# Lecture notes: designing a minibinder against a family 28 glycosyl transferase domain

The residue that gives this site its character is a tryptophan, presented on a helix of the target with a phenylalanine right after it. Around it lie histidines, an arginine on a neighbouring helix, and a greasy loop containing isoleucine, proline and phenylalanine. The target is the Glycosyl transferase family 28 C-terminal domain-containing protein from Cyanophyceae. Every structure and every outcome below is computed; nothing here was measured in a laboratory.

Target sequence: MITVTLGTIPFAFNRAIDWLERLLSAGVISESVFVQHGTTDVSILAKYSFVTTTPIVETSFLMKTIGESRLIVSHAGQGLTRGLAAQGACFILVPRLSRYNEHIDDHQLWFARGVEKLGITHCTSLDNFEQAVKCPPPSFKGQIFDEPRLAEHLMQIYPR

Starting design, a 64-residue minibinder: SNMSRFELMSILDDLLEEYGEKITAEEAKDLVKKVKDIWEQGDEEKTEEAIEEVERILKEKMNQ

Predicted starting complex, target first:
Amino acid sequence: MITVTLGTIPFAFNRAIDWLERLLSAGVISESVFVQHGTTDVSILAKYSFVTTTPIVETSFLMKTIGESRLIVSHAGQGLTRGLAAQGACFILVPRLSRYNEHIDDHQLWFARGVEKLGITHCTSLDNFEQAVKCPPPSFKGQIFDEPRLAEHLMQIYPR
Amino acid sequence: SNMSRFELMSILDDLLEEYGEKITAEEAKDLVKKVKDIWEQGDEEKTEEAIEEVERILKEKMNQ
Repeated sequence: MITVTLGTIPFAFNRAIDWLERLLSAGVISESVFVQHGTTDVSILAKYSFVTTTPIVETSFLMKTIGESRLIVSHAGQGLTRGLAAQGACFILVPRLSRYNEHIDDHQLWFARGVEKLGITHCTSLDNFEQAVKCPPPSFKGQIFDEPRLAEHLMQIYPR
Repeated sequence: SNMSRFELMSILDDLLEEYGEKITAEEAKDLVKKVKDIWEQGDEEKTEEAIEEVERILKEKMNQ
């Protein structure tokens, strides 16, 4: 099973759903998919009977579902990414980008780039996303920096 | 001990993730902008008060 989680922030992440649909329609993904999608419209996924969509779930249910998944596709939320890493999940990040109105600024991209050196994969193009789904990175288990240590690391990469 | 931009956005993201399900993207942008404007003035106490106000507003929306 693949789990896709977009968080619950009130910004639509249509690009992630479009990418997922592209891989479903191409037969790249042919297994059960669970999608936690917040406020993002997922109506394009309704034609796939093996895809289950839910706007929001309890944290305990999400963590259990993540434990049952061979791959997690997650937006680059810092809290959820820490949870994935602590659980030793196999995951890829798709950072929200401000140019597509997916968030106020590019801090998810900055975060994803900041943790890349730890071995955490992120995707900013459909081609990279498809390759990462076809050939997932190894599971990652580790501690992502505590606040404010993460902020110090990002400041070294992206100074004010 | 000034709060960095990354720390600020991490705190605001966590608030929006936890409490933001009942607000629109426009409301979220407005709330974040108000806090960022205060933060840019360099007053850490006023920034913390602004963050607490955002949390209060979001919690009120959730209870409606």

The tryptophan is the target's Trp110. In the starting design, the binder's helix 1 lays Phe6 against it, along with the target's Ala151, Leu154, Met155 and Tyr158. Further along helix 1, Asp13 hydrogen-bonds to the target's His103 and His107. Helix 2 covers the target's Phe11 and Ile104, and its Trp39 packs against the target's Arg160. Each design below carries two mutations and is compared with the parent, meaning the best design so far.

Design 1. Ser10Asp/Lys36Tyr is predicted to improve binding, and it becomes the new parent. On helix 1, Ser10 had hydrogen-bonded to the target's Glu147; Asp10 instead forms a salt bridge with Arg82 and packs on Gln78. On helix 2, Lys36 gives up a salt bridge with the target's Asp105, and Tyr36 keeps a hydrogen bond to it. Phe6 also gains contact with the target's Phe111, and Lys29 a hydrogen bond to Asn101. A likely reason is that an acid at position 10 suits the positive charge of Arg82, though the two mutations are not separated.

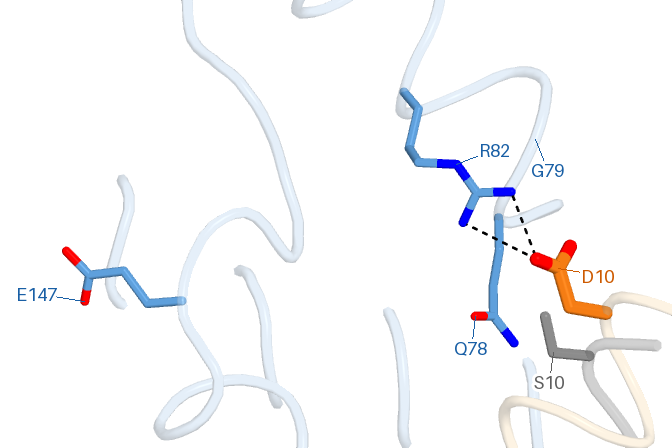
Ser10Asp in close-up, with the old side chain in gray, the new one in orange, and the target's Gln78, Gly79, Arg82 and Glu147 in blue. Dashes in these pictures mark polar contacts in a single prediction; only those that persist from model to model count as bonds in the text.

Design 2. With Ile23Val/Tyr36Leu, the modelled interaction gets stronger, so this design replaces the parent. Val23, in the loop between the helices, is smaller than Ile23 and touches the target's Pro10 only lightly. Leu36 trades the hydrogen bond to Asp105 for packing on the target's Ile104, while Lys29 loses its hydrogen bond to Asn101. The gain may reflect a greasy side chain meeting a greasy neighbour at position 36.

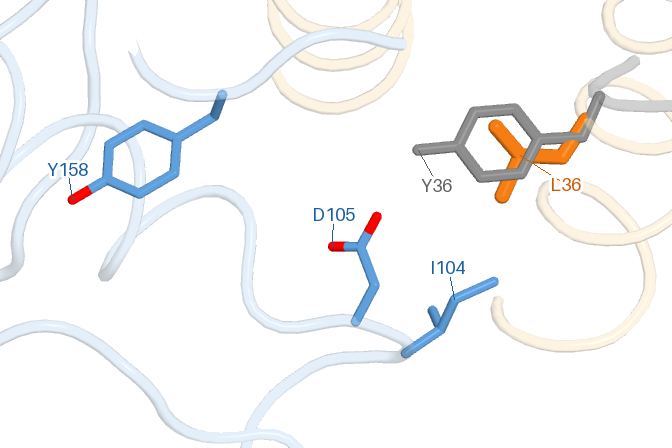
Tyr36Leu, shown with the target's Ile104, Asp105 and Tyr158.

Design 3. Asp10Ser/Glu17Gln is predicted to impair binding, and the parent stays. Ser10 keeps only a hydrogen bond to the target's Gln78; the salt bridge with Arg82 is gone. Gln17, near the end of helix 1, looks busier than Glu17 did: its backbone still hydrogen-bonds to the target's Thr8, its side chain adds hydrogen bonds there, and it packs on Gly7 and Thr8. Leu36 loses its packing on Ile104. The missing charge at position 10 probably costs more than the new contacts return.

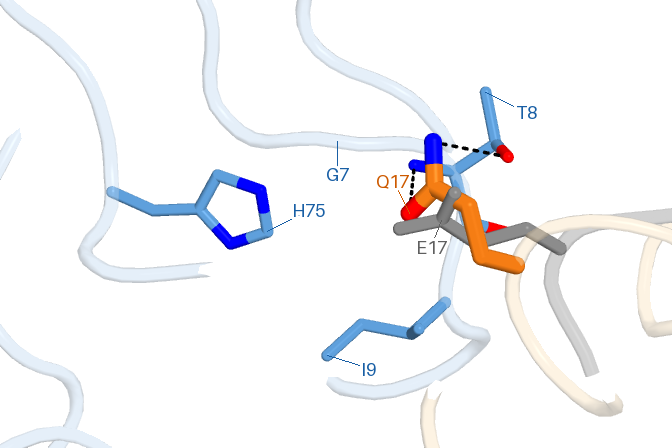
Glu17Gln, shown with the target's Gly7, Thr8, Ile9 and His75.

Design 4. For Ser4Asn/Arg5Phe, predicted affinity rises, and the design becomes the parent. Asn4, just before helix 1, packs on the target's Met155 as Ser4 did. Arg5 had a salt bridge with the target's Asp105; Phe5 gives that up and packs on His107, Trp110 and Arg160. Ala25 gains a backbone-to-backbone hydrogen bond with Pro10, and Lys29 regains its bond to Asn101, while Leu36 again loses Ile104. An aromatic ring plausibly suits a patch that includes Trp110 and His107.

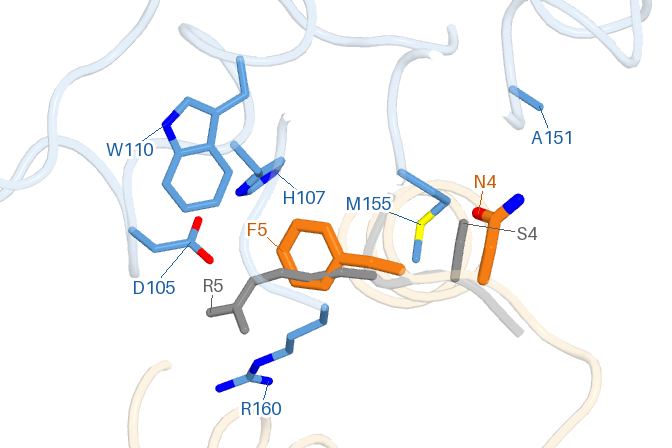
Arg5Phe and Ser4Asn, shown with the target's Asp105, His107, Trp110, Ala151, Met155 and Arg160.

Design 5. Met9His/Asp13His brings a large predicted loss, and the parent is kept. In the parent, Met9 packs on the target's His107, and Asp13 hydrogen-bonds to His103 and His107. With two histidines there, the model finds no placement it trusts, so no new contacts can be read. One possible reason is that histidine cannot supply the negative charge that Asp13 offers to the target's histidines.

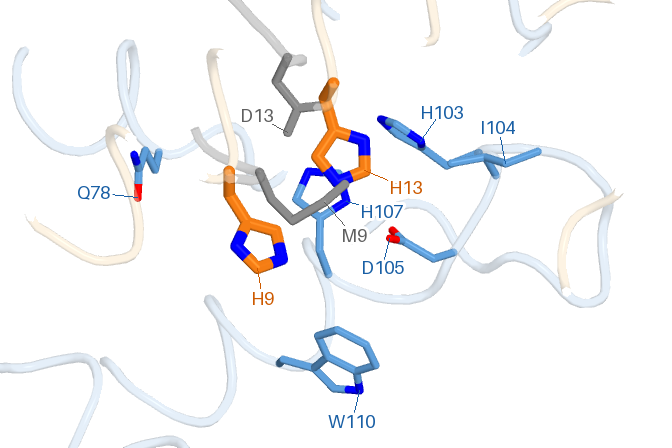
Asp13His and Met9His, shown with the target's Gln78, His103, Ile104, Asp105, His107 and Trp110.

Design 6. Glu26Leu/Lys29Glu is expected to hurt binding badly; the parent is unchanged. Position 26 on helix 2 has no lasting contact with the target before or after. Lys29 packs on the target's Phe11 and Ile104 and hydrogen-bonds to Asn101, whereas Glu29 retains only the packing on Ile104. Met9 picks up a contact with Ile104. The shorter, oppositely charged Glu29 seems a poor stand-in for lysine.

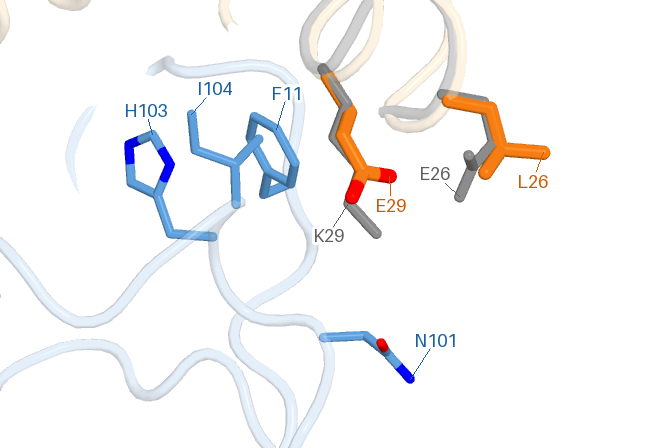
Lys29Glu and Glu26Leu, shown with the target's Phe11, Asn101, His103 and Ile104.

Design 7. Under Asp13Asn/Leu16Phe, the modelled interaction gets much weaker, and the parent remains. Asp13 holds the hydrogen bonds to His103 and His107; Leu16, one turn further along helix 1, only grazes the target's Thr8, Ile9, Pro10 and Ile104. The complex is no longer placed with confidence. Asparagine is close to aspartate in size but uncharged, so lost charge may again matter, although the bulkier Phe16 could equally be at fault.

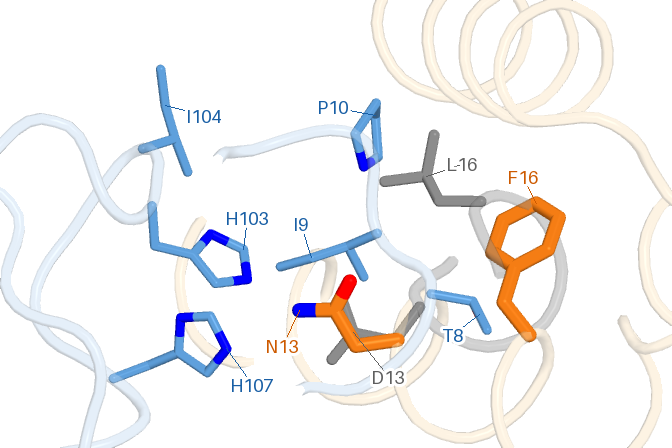
Asp13Asn and Leu16Phe, shown with the target's Thr8, Ile9, Pro10, His103, Ile104 and His107.

Design 8. Glu17Gln/Val23Glu is predicted to impair binding severely, leaving the parent in place. Glu17 packs on the target's Ile9 and bonds to Thr8 through its backbone; Val23 packs on Pro10. Neither contact can be traced in the new model, which is too uncertain to read. A charged Glu23 is a doubtful partner for the nonpolar Pro10, but the pair leaves the blame open.

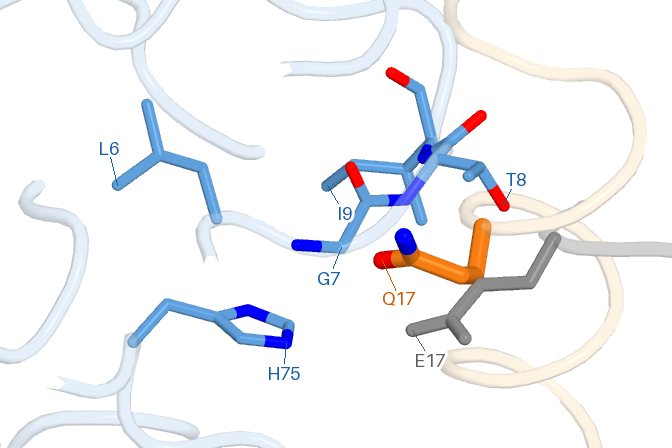
Glu17Gln laid onto the earlier design's pose, with the target's Leu6, Gly7, Thr8, Ile9 and His75.

Design 9. Asp10Trp/Leu16Val comes with a steep fall in predicted affinity, and the parent holds. Asp10 carries the salt bridge with the target's Arg82 and packs on Gln78, while Leu16 makes only light contact. The model does not commit to a binding arrangement. Tryptophan is large and uncharged, so it cannot replace the salt bridge.

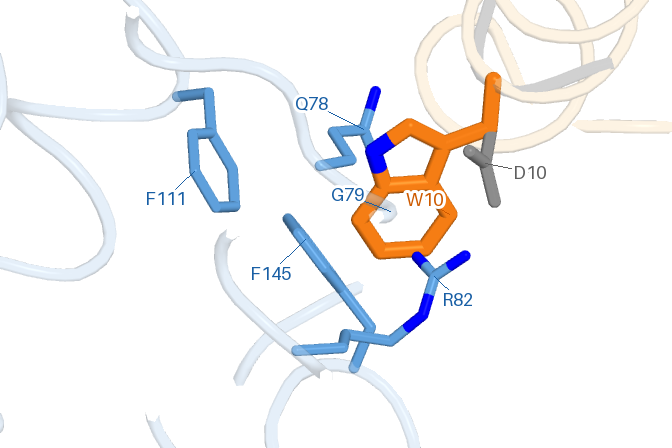
Asp10Trp laid onto the earlier design's pose, with the target's Gln78, Gly79, Arg82, Phe111 and Phe145.

Design 10. Thr24Arg/Glu40Tyr is predicted to weaken binding greatly, so the parent carries on. Thr24, in the loop, brushes the target's Pro10; Arg24 finds no stable partner. At the far end of helix 2, Tyr40 grazes Arg160 just as Glu40 did. Nearby, Val23 loses its packing on Pro10 and Ala25 its backbone hydrogen bond to the same residue. The long, charged Arg24 may disturb this small loop contact.

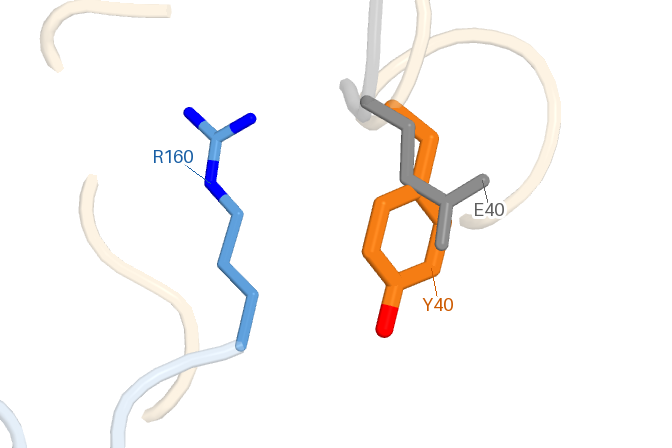
Glu40Tyr, shown with the target's Arg160.

Design 11. A large predicted loss follows from Asp10Ser/Leu16Phe, and the parent is retained. Ser10 is again uncharged opposite the target's Arg82, and Phe16 again puts a ring where leucine lightly touches Ile9, Pro10 and Ile104. No reliable interface emerges. Loss of the charge pairing at position 10 is a reasonable suspect, but not a proven one.

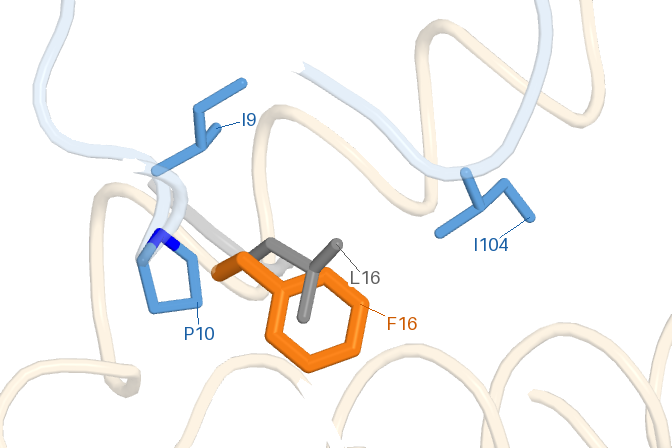
Leu16Phe, shown with the target's Ile9, Pro10 and Ile104.

Design 12. Met9Leu/Leu16Arg is expected to hurt binding strongly; the parent does not change. Met9 packs on the target's His107, and leucine there is a mild substitution. Arg16 is more drastic, setting a positive charge near the target's Ile9, Pro10 and Ile104. The binder's position becomes uncertain, and that charge in nonpolar surroundings is the likelier cause.

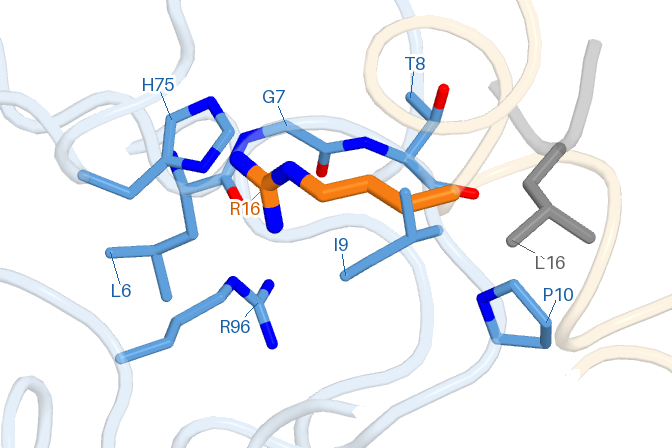
Leu16Arg laid onto the earlier design's pose, with the target's Leu6, Gly7, Thr8, Ile9, Pro10, His75 and Arg96.

Design 13. With Ala28Phe/Trp39Glu, predicted affinity falls sharply, and the parent stands. Both residues sit on helix 2: Ala28 packs on the target's Phe11 and Trp39 on Arg160. The prediction gives no dependable pose for the mutant. Phe28 is much larger than alanine and may not fit against Phe11; what Glu39 contributes cannot be told.

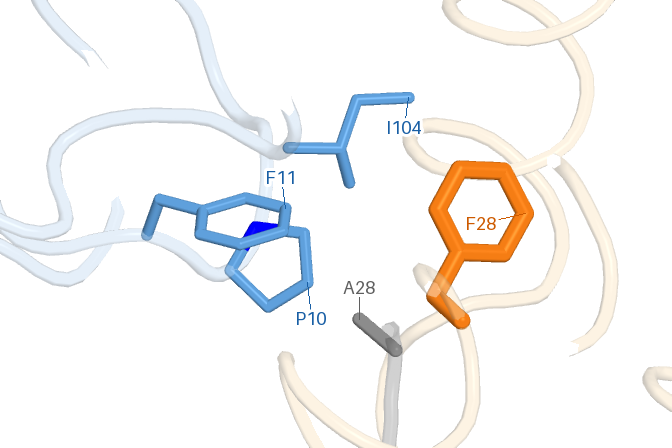
Ala28Phe, shown with the target's Pro10, Phe11 and Ile104.

Design 14. Phe6Tyr/Thr24Ser is predicted to impair binding by a wide margin, and the parent stays. Phe6 packs on the target's Gln78, Trp110, Phe111 and Leu154. Tyr6 keeps Trp110 and Leu154, adds Ala151 and Met155, and gains a side-chain hydrogen bond to the backbone of Tyr158, but it loses Gln78 and Phe111. Ser24 still brushes Pro10, and Glu7 now packs on Ala151. These contacts do not clearly account for so large a loss.

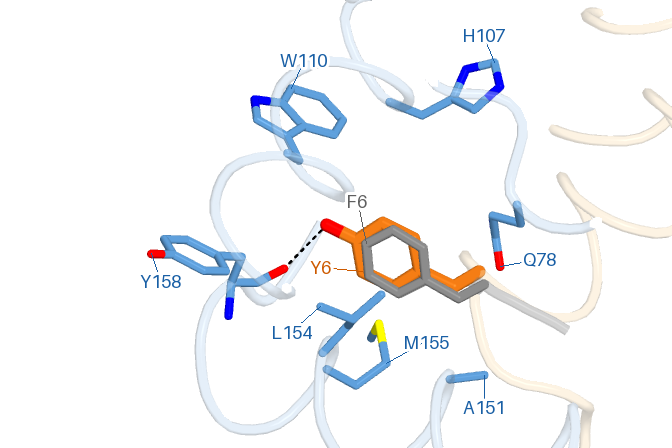
Phe6Tyr, shown with the target's Gln78, His107, Trp110, Ala151, Leu154, Met155 and Tyr158.

Design 15. Glu17Arg/Glu40Asp sees the modelled interaction weaken drastically; the parent is not replaced. Glu17 packs on the target's Ile9 and uses its backbone to reach Thr8, while Glu40 merely skims Arg160. The model loses its grip on the complex. Arginine reverses the charge at position 17, yet the parent's contacts show no partner for that charge, so the result remains unexplained.

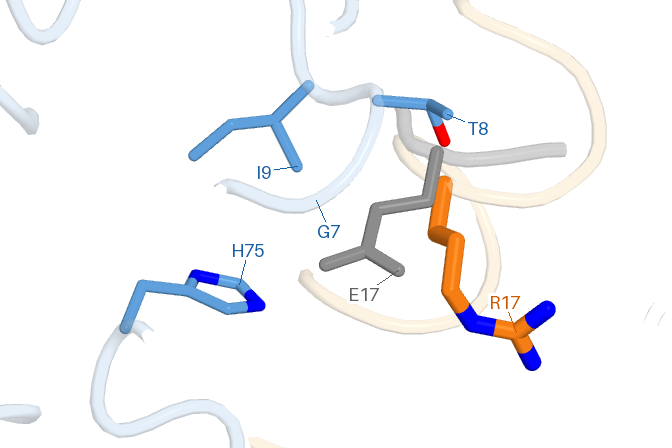
Glu17Arg, shown with the target's Gly7, Thr8, Ile9 and His75.

Design 16. Met9Gln/Asp10Pro is predicted to cost a great deal of binding, and the parent persists. Gln9 replaces a greasy contact with the target's His107, and Pro10 removes the acid facing Arg82. No trustworthy arrangement is found. Proline also fits poorly inside a helix, which may be the main trouble.

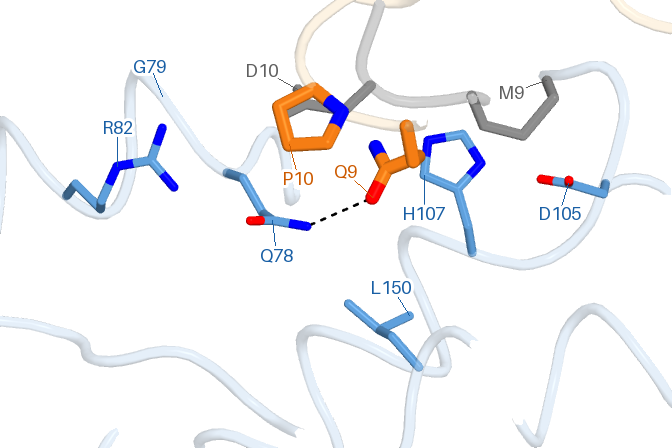
Met9Gln and Asp10Pro, shown with the target's Gln78, Gly79, Arg82, Asp105, His107 and Leu150.

Design 17. Phe5Ile/Ala28Leu gives another heavy predicted loss, with the parent unchanged. Phe5 packs on the target's His107, Trp110 and Arg160, and Ala28 on Phe11. The mutant's contacts cannot be read with confidence. Isoleucine is greasy but has no aromatic ring to offer Trp110, while Leu28 again enlarges a small position; the two effects are not separated.

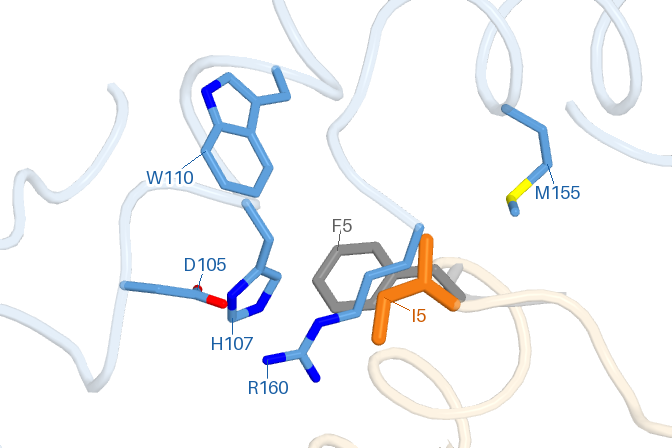
Phe5Ile laid onto the earlier design's pose, with the target's Asp105, His107, Trp110, Met155 and Arg160.

Design 18. Glu17Leu/Glu26Gln is expected to hurt binding badly, and the parent is kept. Leu17 might have been thought to suit the target's Ile9, but the modelled complex is not well defined. Position 26 has no steady contact in the parent. The contacts do not explain the loss.

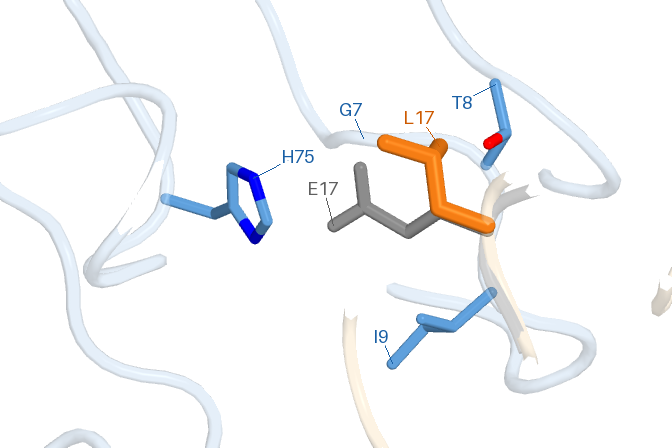
Glu17Leu laid onto the earlier design's pose, with the target's Gly7, Thr8, Ile9 and His75.

The best design overall is design 4, predicted to bind far better than the starting design. It carries Ser4Asn, Arg5Phe, Ser10Asp, Ile23Val and Lys36Leu.

Final sequence: SNMNFFELMDILDDLLEEYGEKVTAEEAKDLVKKVLDIWEQGDEEKTEEAIEEVERILKEKMNQ

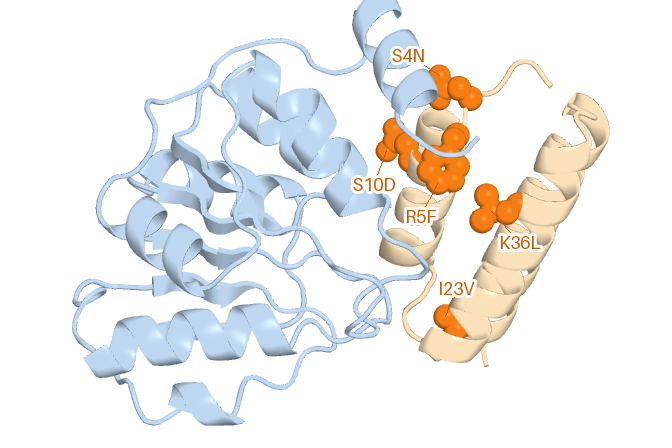
The whole final complex, with the target in pale blue, the binder in pale orange, and the side chains that differ from the start as orange spheres.

**What this target wants from a binder**

The predictions favor aromatic side chains at binder positions 5 and 6, against the target's Trp110. Phenylalanine is the best found at both; arginine and isoleucine at 5, and tyrosine at 6, appear only in weaker designs. They favor an acid at position 10, facing Arg82: serine, tryptophan and proline all accompany losses. Aspartate is also favored at 13, beside His103 and His107, where histidine and asparagine do poorly.

Position 9 favors methionine against His107, and position 16 favors leucine, even though its contact is light. Glu17 is best left alone: glutamine, arginine and leucine all come with losses, for reasons the contacts do not show. On helix 2, the predictions favor a small alanine at 28 against Phe11, lysine at 29 near Asn101, and tryptophan at 39 on Arg160. In the loop, a small nonpolar residue at 23 and threonine at 24 suit Pro10. Position 36 is more tolerant, with leucine the best so far.

What to avoid, on these predictions, is charge beside the nonpolar loop of Ile9 and Pro10, bulk at position 28, and loss of the acids at 10 and 13. Because every design pairs two mutations, each of these lessons is a lead rather than a proof, and testing the mutations singly would sharpen them.